# A nanobody against a DUF4440 domain-containing protein

Our target is a DUF4440 domain-containing protein from Heligmosomidae: METFYSSGNIDKLIEYYHPDAVSVDKGRNIAYGIQGIKQMYSKYFGAYGPTKFEVTDEKYQGTEDYLVLHCRCKMESKIQGAEDVRIVSIWKKHDGKWLVYHEEYSDAT

Our starting nanobody, numbered sequentially rather than by an antibody scheme: QVQLVESGGGLVQAGGSLRLSCAASGSTFRFPLMGWYRQAPGKERELVAAIFIGGVTNYADSVKGRFTISRDNAKNTVYLQMNSLKPEDTAVYYCNFIRLLTLFLPLVLEDYWGKGTPVTVSS

Modelled complex:
């Protein structure tokens, strides 16, 4: 799984996304749908390269068809160094699979 | 590789009880959500019960008050205590574990399914 992101396999990553998904990098960018999200993560992969993530402070909520996570993520990139972000993720159950429906990133400070 | 191993199914008379268990082997992964689904012949698979890592539970209306879901996070194991069983509970029961993948820039979920354990409730 680490190698799939490190290899730049964006087409594999996007299979985890709902067709109507929206990704928000707060104050910087909003990506709509599969094509917008693919373009956004292609840029992120190029800018960050292989990156380790540590998720903390997880708070889960949900229903049968929706799962919501608020958390903090420490990122360690060999190219960009360390960053600390807050994440809100919403997954929607779609045809028996949990797909990313909405995600937001913001600075943790 | 994560493998889910169910146990505890079988044949039981109406009014009886069964306890299902399902354990994830070969991993220390984080599973925010564990659950049980069932599928009777000719029907769609349906949620029976789910339990979040923090202990919050959700049940199908048809099993409330009769079934109890629980989990042991140290063993990555989920349980379903099935009491007051009815013939309508006859189905193949599947465990389902939802894994959070934390090595990606986006956070994504990956689900794992057991092979299923048959439960037959005779009248």
């Amino acid at each position: 799984m680490e190698t799939f992101y490190s290899s730049g396999n964006i087409d594999k990553l996007i299979e985890y996304y709902h067709p109507d998904a929206v990704s928000v990098d707060k104050g910087r960018n909003i990506a709509y749908g599969i094509q917008g999200i693919k373009q956004m993560y292609s840029k992120y992969f190029g800018a960050y390269g292989p990156t380790k993530f540590e998720v903390t402070d997880e708070k889960y909520q949900g229903t049968e068809d929706y799962l919501v996570l608020h958390c903090r993520c420490k990122m360690e990139s060999k190219i960009q160094g360390a960053e600390d972000v807050r994440i809100v993720s919403i997954w929607k159950k779609h045809d028996g699979k949990w797909l990313v429906y909405h995600e937001e990133y913001s600075d943790a400070t | 590789q994560v493998q889910l191993v169910e146990s505890g199914g079988g044949l039981v008379q109406a009014g009886g009880s069964l306890r299902l268990s399902c354990a994830a082997s070969g991993s220390t992964f984080r599973f925010p959500l564990m659950g049980w689904y069932r599928q009777a012949p000719g029907k769609e698979r349906e949620l029976v019960a789910a339990i979040f890592i923090g202990g919050v539970t959700n049940y199908a209306d048809s099993v409330k008050g009769r079934f109890t879901i629980s989990r042991d996070n140290a063993k990555n194991t989920v349980y379903l205590q099935m009491n007051s069983l009815k013939p309508e509970d006859t189905a193949v029961y599947y465990c389902n574990f939802i894994r959070l993948l934390t090595l990606f820039l986006p956070l994504v979920l990956e689900d794992y399914w057991g092979k299923g354990t048959p439960v037959t409730v005779s009248s």

The structures and effects we discuss are a computer model's predictions, not measurements, and real binding may differ.

## L107V

We begin in the nanobody's CDR3, where Leu107 touches the target's Ile87 and Trp91 and makes a backbone hydrogen bond to Trp91. Shortening it to valine is predicted to diminish binding. Valine touches target Leu69 and Trp91, but Ile87 and the hydrogen bond are lost, so leucine's reach probably helps seat the loop. We keep the starting design.

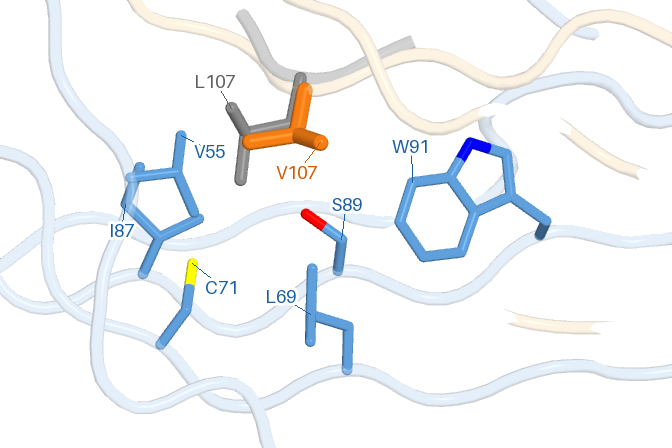
L107V near target Leu69, Ile87 and Trp91, with the old side chain gray, the new one orange and target residues blue. Dashes in these pictures mark polar contacts in a single prediction; the discussion ignores those that don't recur across predictions.

## L103P, P106D and L109K

This mutant changes CDR3 in three places. Leu103 touches the target's Glu2, Pro106 its Leu13, Tyr17 and Tyr41, and Leu109 its Trp91 and Trp98. Predicted binding falls sharply, and the model cannot place the nanobody reliably. Putting charges against largely nonpolar surfaces is a plausible cause, though we cannot separate the mutations.

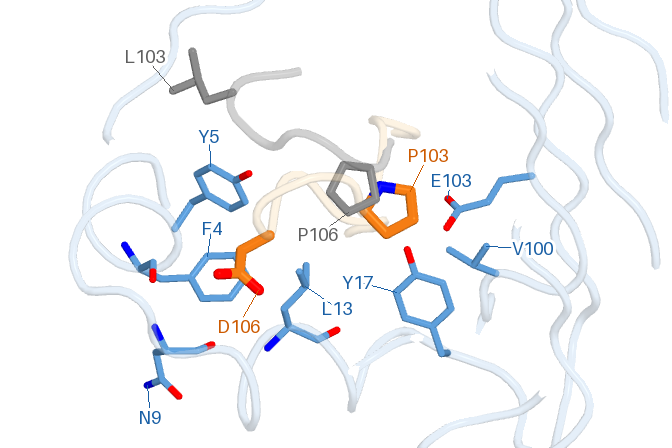
P106D and L103P, laid onto the earlier design's pose, near target Phe4, Leu13 and Tyr17.

## L109Y

Now we change only Leu109, the nanobody's contact with target Trp91 and Trp98. Tyrosine here is predicted to diminish binding greatly, leaving no trustworthy bound structure. The space beside those tryptophans may be too tight for a rigid ring with a polar tip.

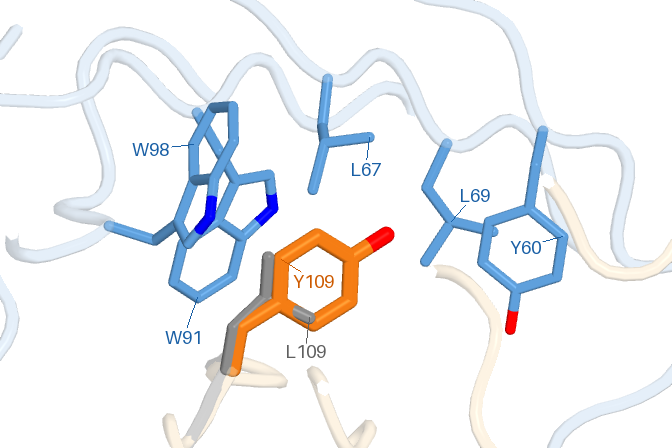
L109Y beside target Leu67, Trp91 and Trp98.

## R99W, L100F and L109I

In CDR3, Arg99 has no lasting target contact, Leu100 touches target Leu69 and Trp91, and Leu109 meets the two tryptophans. The mutant is predicted to diminish binding substantially. Trp99 finds no steady partner, Phe100 adds target Tyr60, and Ile109 keeps both tryptophans, while framework Tyr37 loses its hydrogen bond to target Lys93. These modest changes hardly explain so large a drop.

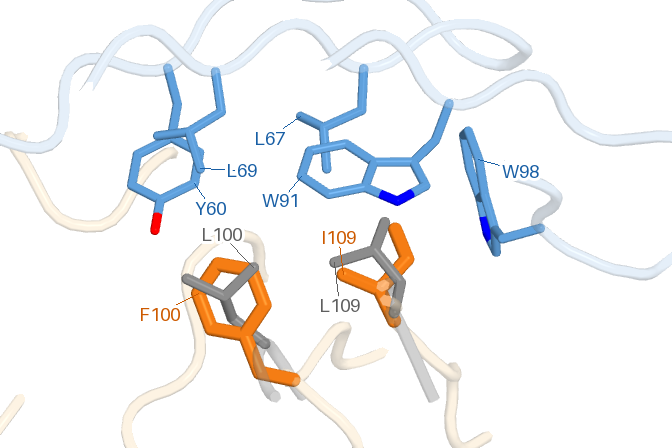
L109I and L100F among target Tyr60, Leu69, Trp91 and Trp98.

## F104I

Next comes Phe104 in CDR3, which rests against the target's Tyr5. With isoleucine, predicted binding is essentially unchanged. The new side chain touches target Phe4 and Tyr5, suggesting that a ring is not essential here. The starting design remains the best design so far.

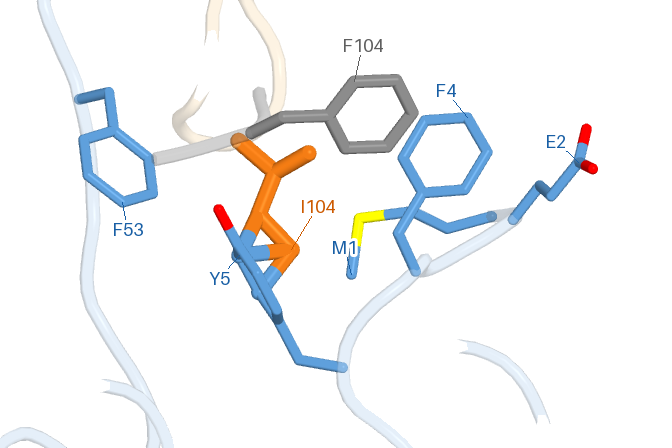
F104I near target Phe4 and Tyr5.

## F52T, V108Y and E110W

Phe52 in CDR2 covers the target's Gln61, Gly62 and Leu67. In CDR3, Val108 touches target Tyr16, while Glu110 grazes Met1 and Tyr16. Together, these mutations are predicted to diminish binding severely, and no dependable pose emerges. Losing the CDR2 ring could be responsible, as could crowding Tyr16 with two large aromatics.

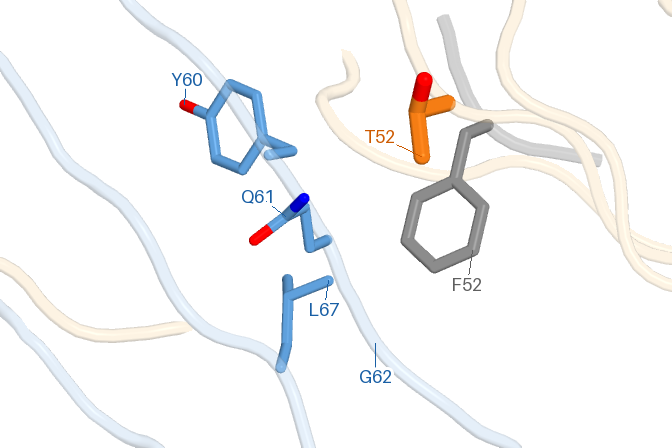
F52T beside target Tyr60, Gln61, Gly62 and Leu67.

## T102Q

Thr102 in CDR3 touches the target's Val55. Glutamine in its place is predicted to boost binding. Gln102 lies against target Phe53, and the neighboring Leu103 trades target Glu2 for Phe4, Leu13 and Tyr16. The gain may therefore come from the loop resettling and giving that leucine nonpolar partners. We carry T102Q forward.

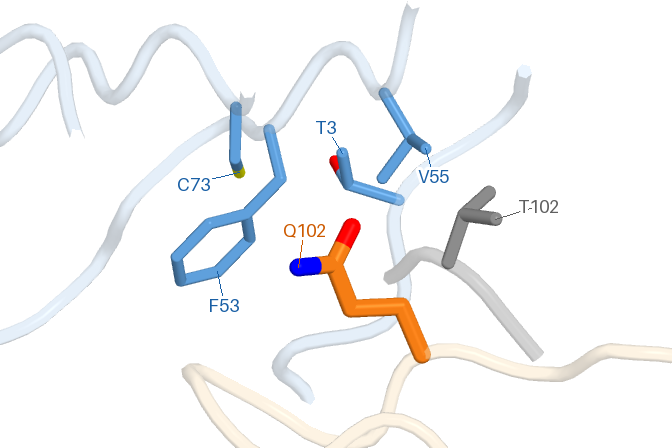
T102Q near target Phe53, Val55 and Cys73.

## P32A, L33F and V108T

In CDR1, Pro32 touches target Tyr60 and Leu33 touches target Leu67, while Val108 in CDR3 meets target Tyr16. We see a steep fall in predicted binding, with no convincing placement of the nanobody. A reshaped CDR1 or a polar group replacing one of valine's methyls might be the cause, but the mutant cannot tell us which.

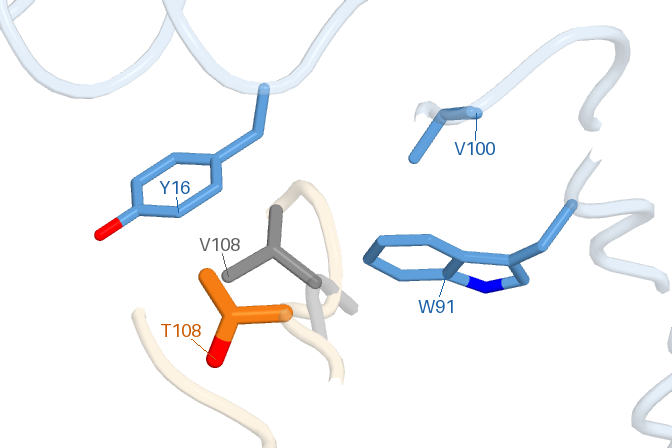
V108T near target Tyr16, Trp91 and Val100.

## P106W

In the best design so far, CDR3's Pro106 touches the target's Leu13 and Tyr41. Tryptophan is predicted to leave binding about where it was. It keeps both partners, adds target Tyr44, Phe45 and Tyr105, and hydrogen-bonds to Tyr41. Meanwhile, the nanobody's Phe104 and Leu105 exchange or lose partners, so the ring may largely be competing with its own neighbors. Proline stays.

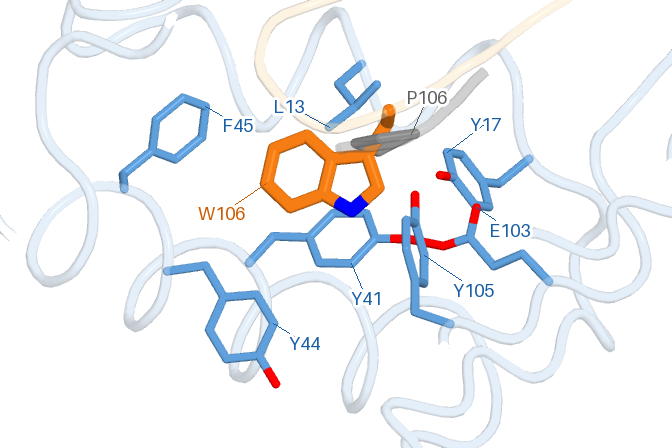
P106W among target Leu13, Tyr41, Tyr44, Phe45 and Tyr105.

## I53W, Q102W and F104I

Ile53 in CDR2 touches target Tyr60. In CDR3, Gln102 touches target Phe53, and Phe104 now reaches Tyr5, Tyr44, Phe45, Tyr48 and Phe53. This combination is predicted to diminish binding markedly. Trp53 keeps Tyr60, Trp102 moves to target Val55, and Ile104 touches only target Phe4. F104I was neutral earlier, but here the loop withdraws from an aromatic cluster without compensation, which may explain the loss.

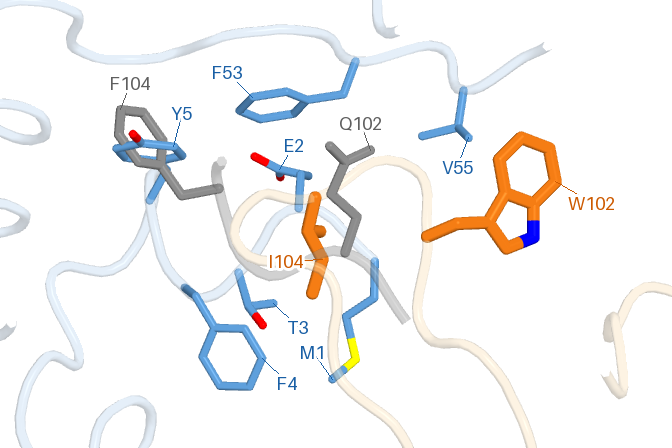
F104I and Q102W near target Phe4, Tyr5, Phe53 and Val55.

## Q102R, L105F and P106A

Within CDR3, Gln102 touches target Phe53, Leu105 touches Phe53, Met75 and Tyr105, and Pro106 touches Leu13 and Tyr41. The model predicts little change in binding. Arg102 keeps Phe53, and Ala106 shifts to target Tyr17. Phe105 meets target Tyr41, Tyr44, Tyr48, Thr51 and Phe53, with a backbone hydrogen bond to target Tyr105. Contacts lost by the nanobody's Leu100 and Phe104 may offset those gains, and we keep none of these mutations.

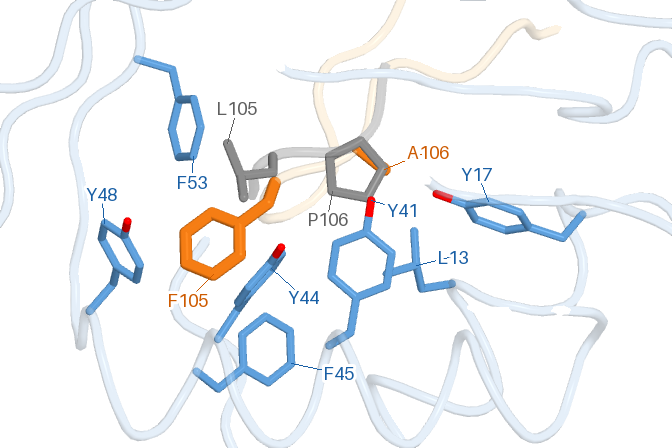
L105F and P106A near target Tyr17, Tyr41, Tyr44, Tyr48 and Phe53.

## N58L, F104G and L105F

Asn58 in CDR2 only brushes target Glu64. In CDR3, Phe104 occupies the aromatic cluster, and Leu105 touches target Phe53, Met75 and Tyr105. This mutant is predicted to boost binding and becomes the best design so far.

Leu58 touches target Thr63, Gly104 makes little contact, and Phe105 nestles among target Tyr41, Tyr44, Tyr48, Phe53 and Met75. Since L105F brought no gain in the previous combination, glycine may be giving the ring room to settle, although Leu58 could also contribute.

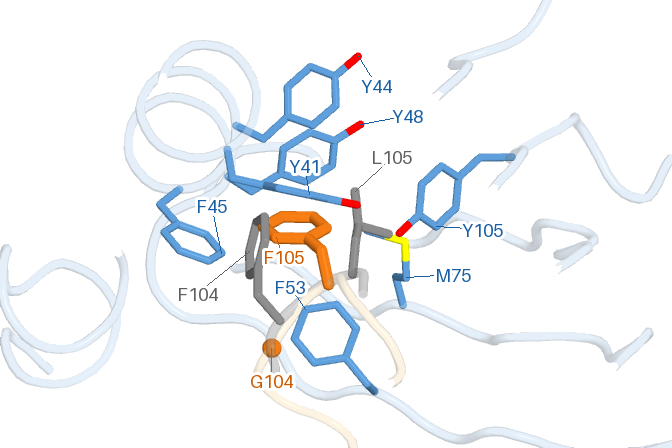
L105F and F104G among target Tyr41, Tyr44, Tyr48, Phe53 and Met75.

## F52A, G104R and F105Y

The nanobody's Phe52 spans target Tyr60, Gln61, Gly62 and Leu67, Gly104 skims target Phe53, and Phe105 sits in the aromatic cluster. Changing all three is predicted to diminish binding greatly. Arg104 hydrogen-bonds to the target backbone at Ser6, Phe45 and Gly49, and Tyr105 keeps the old ring's partners, but Ala52 has no lasting contact. The vacated CDR2 patch is a likely cause, though burying polar groups in CDR3 may also cost something.

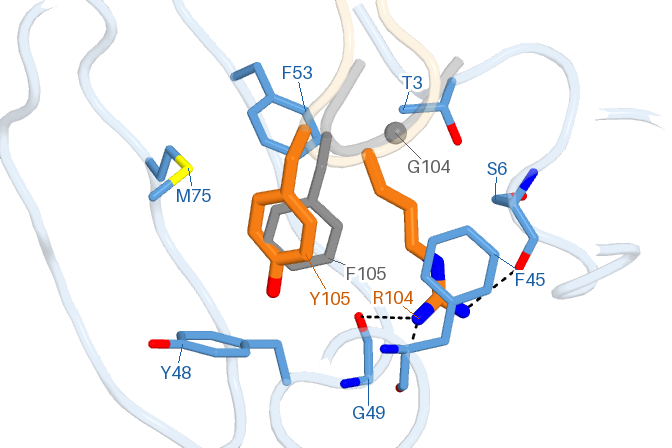
F105Y and G104R near target Ser6, Phe45, Tyr48, Gly49 and Phe53.

## F52Q, Q102I and F105V

Again we change the nanobody's Phe52, over target Tyr60 and its neighbors, and Phe105, in the aromatic cluster, this time with Gln102, beside target Phe53. Binding is predicted to diminish. Gln52 only skims the old patch, Ile102 turns to target Val55, and Val105 no longer reaches target Tyr41, Tyr44 or Tyr48. Both ring replacements give up packing, so either could account for the decline.

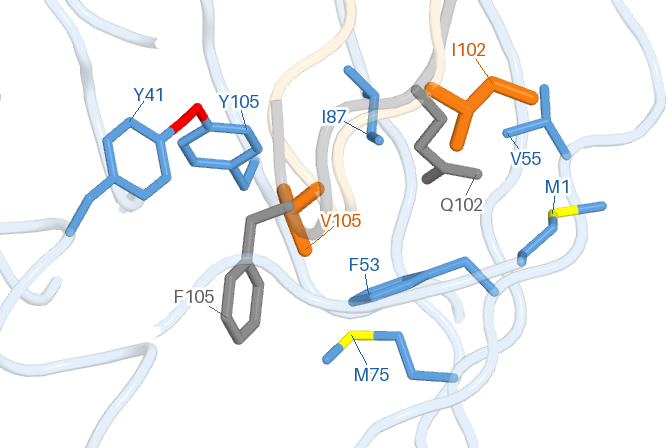
F105V and Q102I near target Tyr41, Phe53, Val55 and Met75.

## L33R, P106A and D111A

Leu33 in CDR1 touches target Leu67. In CDR3, Pro106 touches target Leu13 and Tyr41, and Asp111 grazes target Gly96. The prediction is a boost in binding, and we carry all three mutations forward.

Arg33 hydrogen-bonds to the target backbone at Thr63 and Glu64 and lies against target Trp98. Ala106 keeps proline's partners and adds target Tyr17, while Ala111 stays peripheral. Arginine's long, hydrogen-bonding side chain is an attractive explanation, but its effect is not isolated.

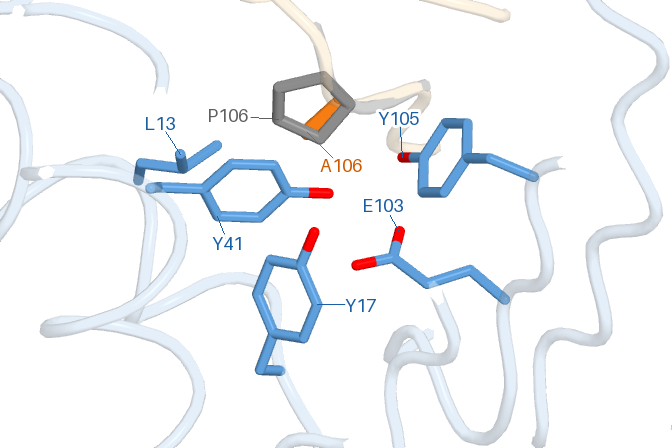
P106A beside target Leu13, Tyr17 and Tyr41.

## P32V, Q102I and L103P

Pro32 in CDR1 touches target Tyr60. In CDR3, Gln102 touches target Phe53, and Leu103 touches Phe4, Leu13 and Tyr16. Predicted binding holds roughly steady. Val32 keeps Tyr60, Ile102 adds target Val55, and Pro103 gives up Tyr16. Notice that the nanobody's Arg33 loses its hydrogen bonds and its Trp98 contact without an overall penalty, which cautions us against crediting those bonds too heavily. The best design so far stands.

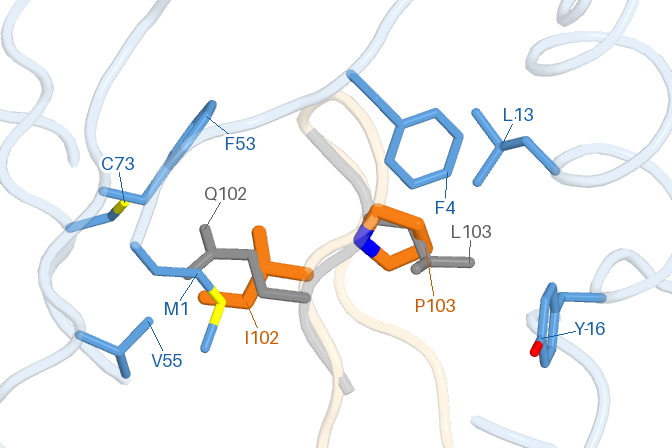
L103P and Q102I near target Phe4, Leu13, Tyr16, Phe53 and Val55.

## Q102F

Here we change only Gln102, CDR3's contact with target Phe53. Phenylalanine is predicted neither to boost nor to diminish binding appreciably. It touches target Phe4, Phe53, Val55 and Cys73, but the nanobody's Phe105 loses a backbone hydrogen bond to target Tyr105. The extra packing may simply balance that loss, and glutamine stays.

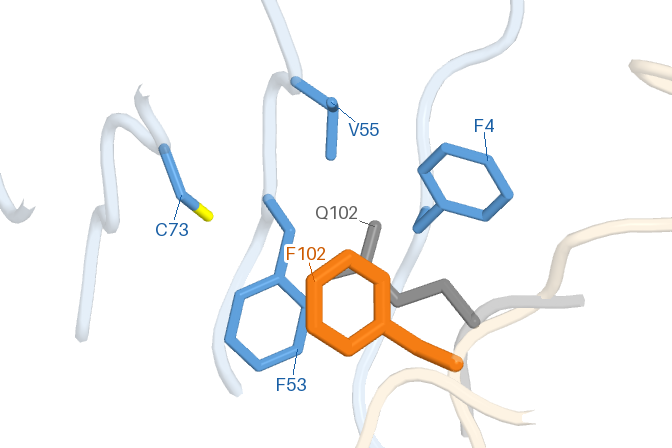
Q102F among target Phe4, Phe53, Val55 and Cys73.

## R33A, L58T and A111Q

The nanobody's Arg33 engages target Thr63, Glu64 and Trp98, Leu58 touches Thr63, and Ala111 lies lightly against Gly96 and Trp98. This mutant is predicted to diminish binding. Ala33 only grazes target Leu67 and Thr58 has no steady partner, although Gln111 hydrogen-bonds to the backbone of Gly96. Giving up both holds around Thr63 probably outweighs that new bond.

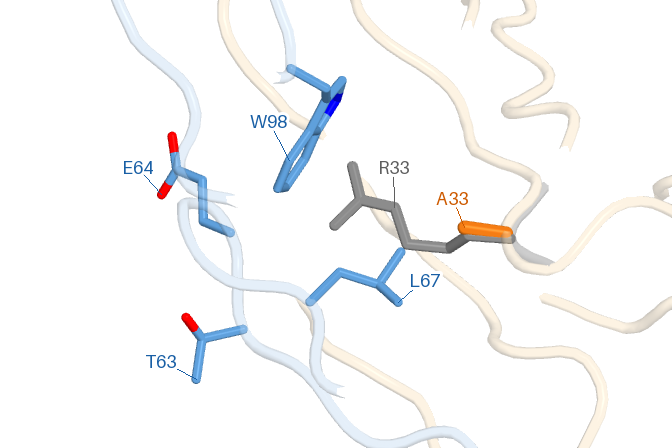
R33A near target Thr63, Glu64, Leu67 and Trp98.

## A111M

Ala111 in CDR3 makes only glancing contact with target Gly96 and Trp98. Methionine makes no real difference to predicted binding. It lies against target Lys93, Gly96 and Trp98, but packing at this apparent edge of the interface seems to add little. We keep alanine.

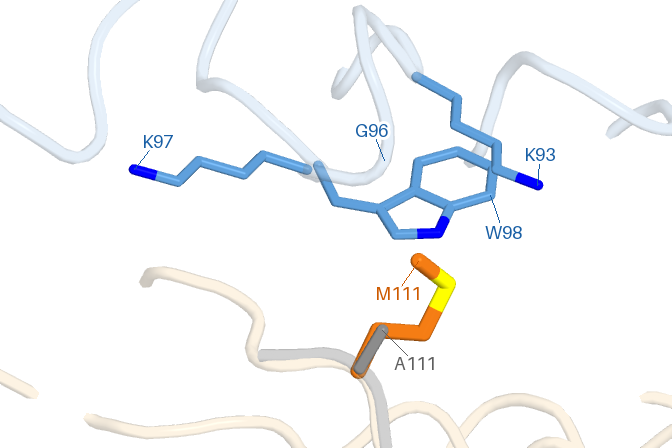
A111M beside target Lys93, Gly96 and Trp98.

## What this target wants from a binder

The best design overall carries L33R, N58L, T102Q, F104G, L105F, P106A and D111A. It is predicted to bind far better than the starting nanobody, with a confidently modelled interface.

Its sequence: QVQLVESGGGLVQAGGSLRLSCAASGSTFRFPRMGWYRQAPGKERELVAAIFIGGVTLYADSVKGRFTISRDNAKNTVYLQMNSLKPEDTAVYYCNFIRLLQLGFALVLEAYWGKGTPVTVSS

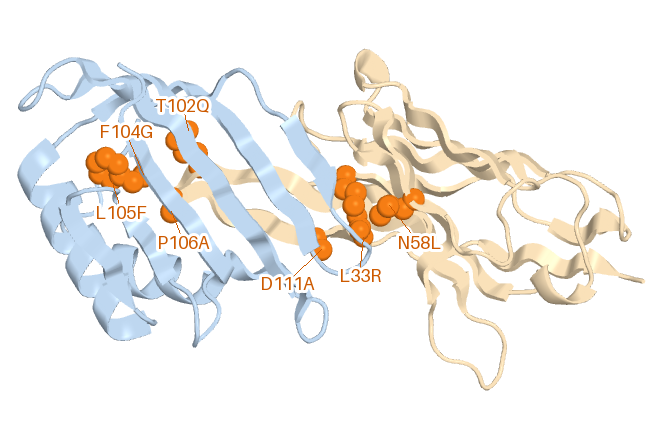
The final complex, with the target pale blue, the nanobody pale orange and side chains that differ from the start as orange spheres.

The predictions favor a largely nonpolar CDR3 fitted to the target's aromatic surface. The nanobody's Leu103 covers target Phe4, Leu13 and Tyr16. Phenylalanine at 105, paired with glycine at 104, fills the cluster around target Tyr41, Tyr44, Tyr48 and Phe53. Leucines at 100, 107 and 109 gather around target Trp91, with Leu107 adding a backbone hydrogen bond. Glutamine is favored over threonine at 102, though phenylalanine does about as well. Position 106 accepts small or large nonpolar side chains, and 111 seems to need no more than alanine.

Outside CDR3, the predictions favor phenylalanine at 52, over target Tyr60, Gln61, Gly62 and Leu67, with arginine at 33 and leucine at 58 near target Thr63. The evidence for these comes only from combined mutations. The nanobody's Arg30 also keeps its salt bridge to target Glu58, and Tyr37 its hydrogen bond to target Lys93, though neither position is varied.

The clearest things to avoid are valine at 107 and tyrosine at 109, each predicted to diminish binding by itself. Combined mutants also argue, less directly, against removing the ring at 52, replacing Val108, or putting charges at 106 and 109. Extra contacts alone often leave predicted binding unchanged, so we should judge each side chain together with what its neighbors gain or lose.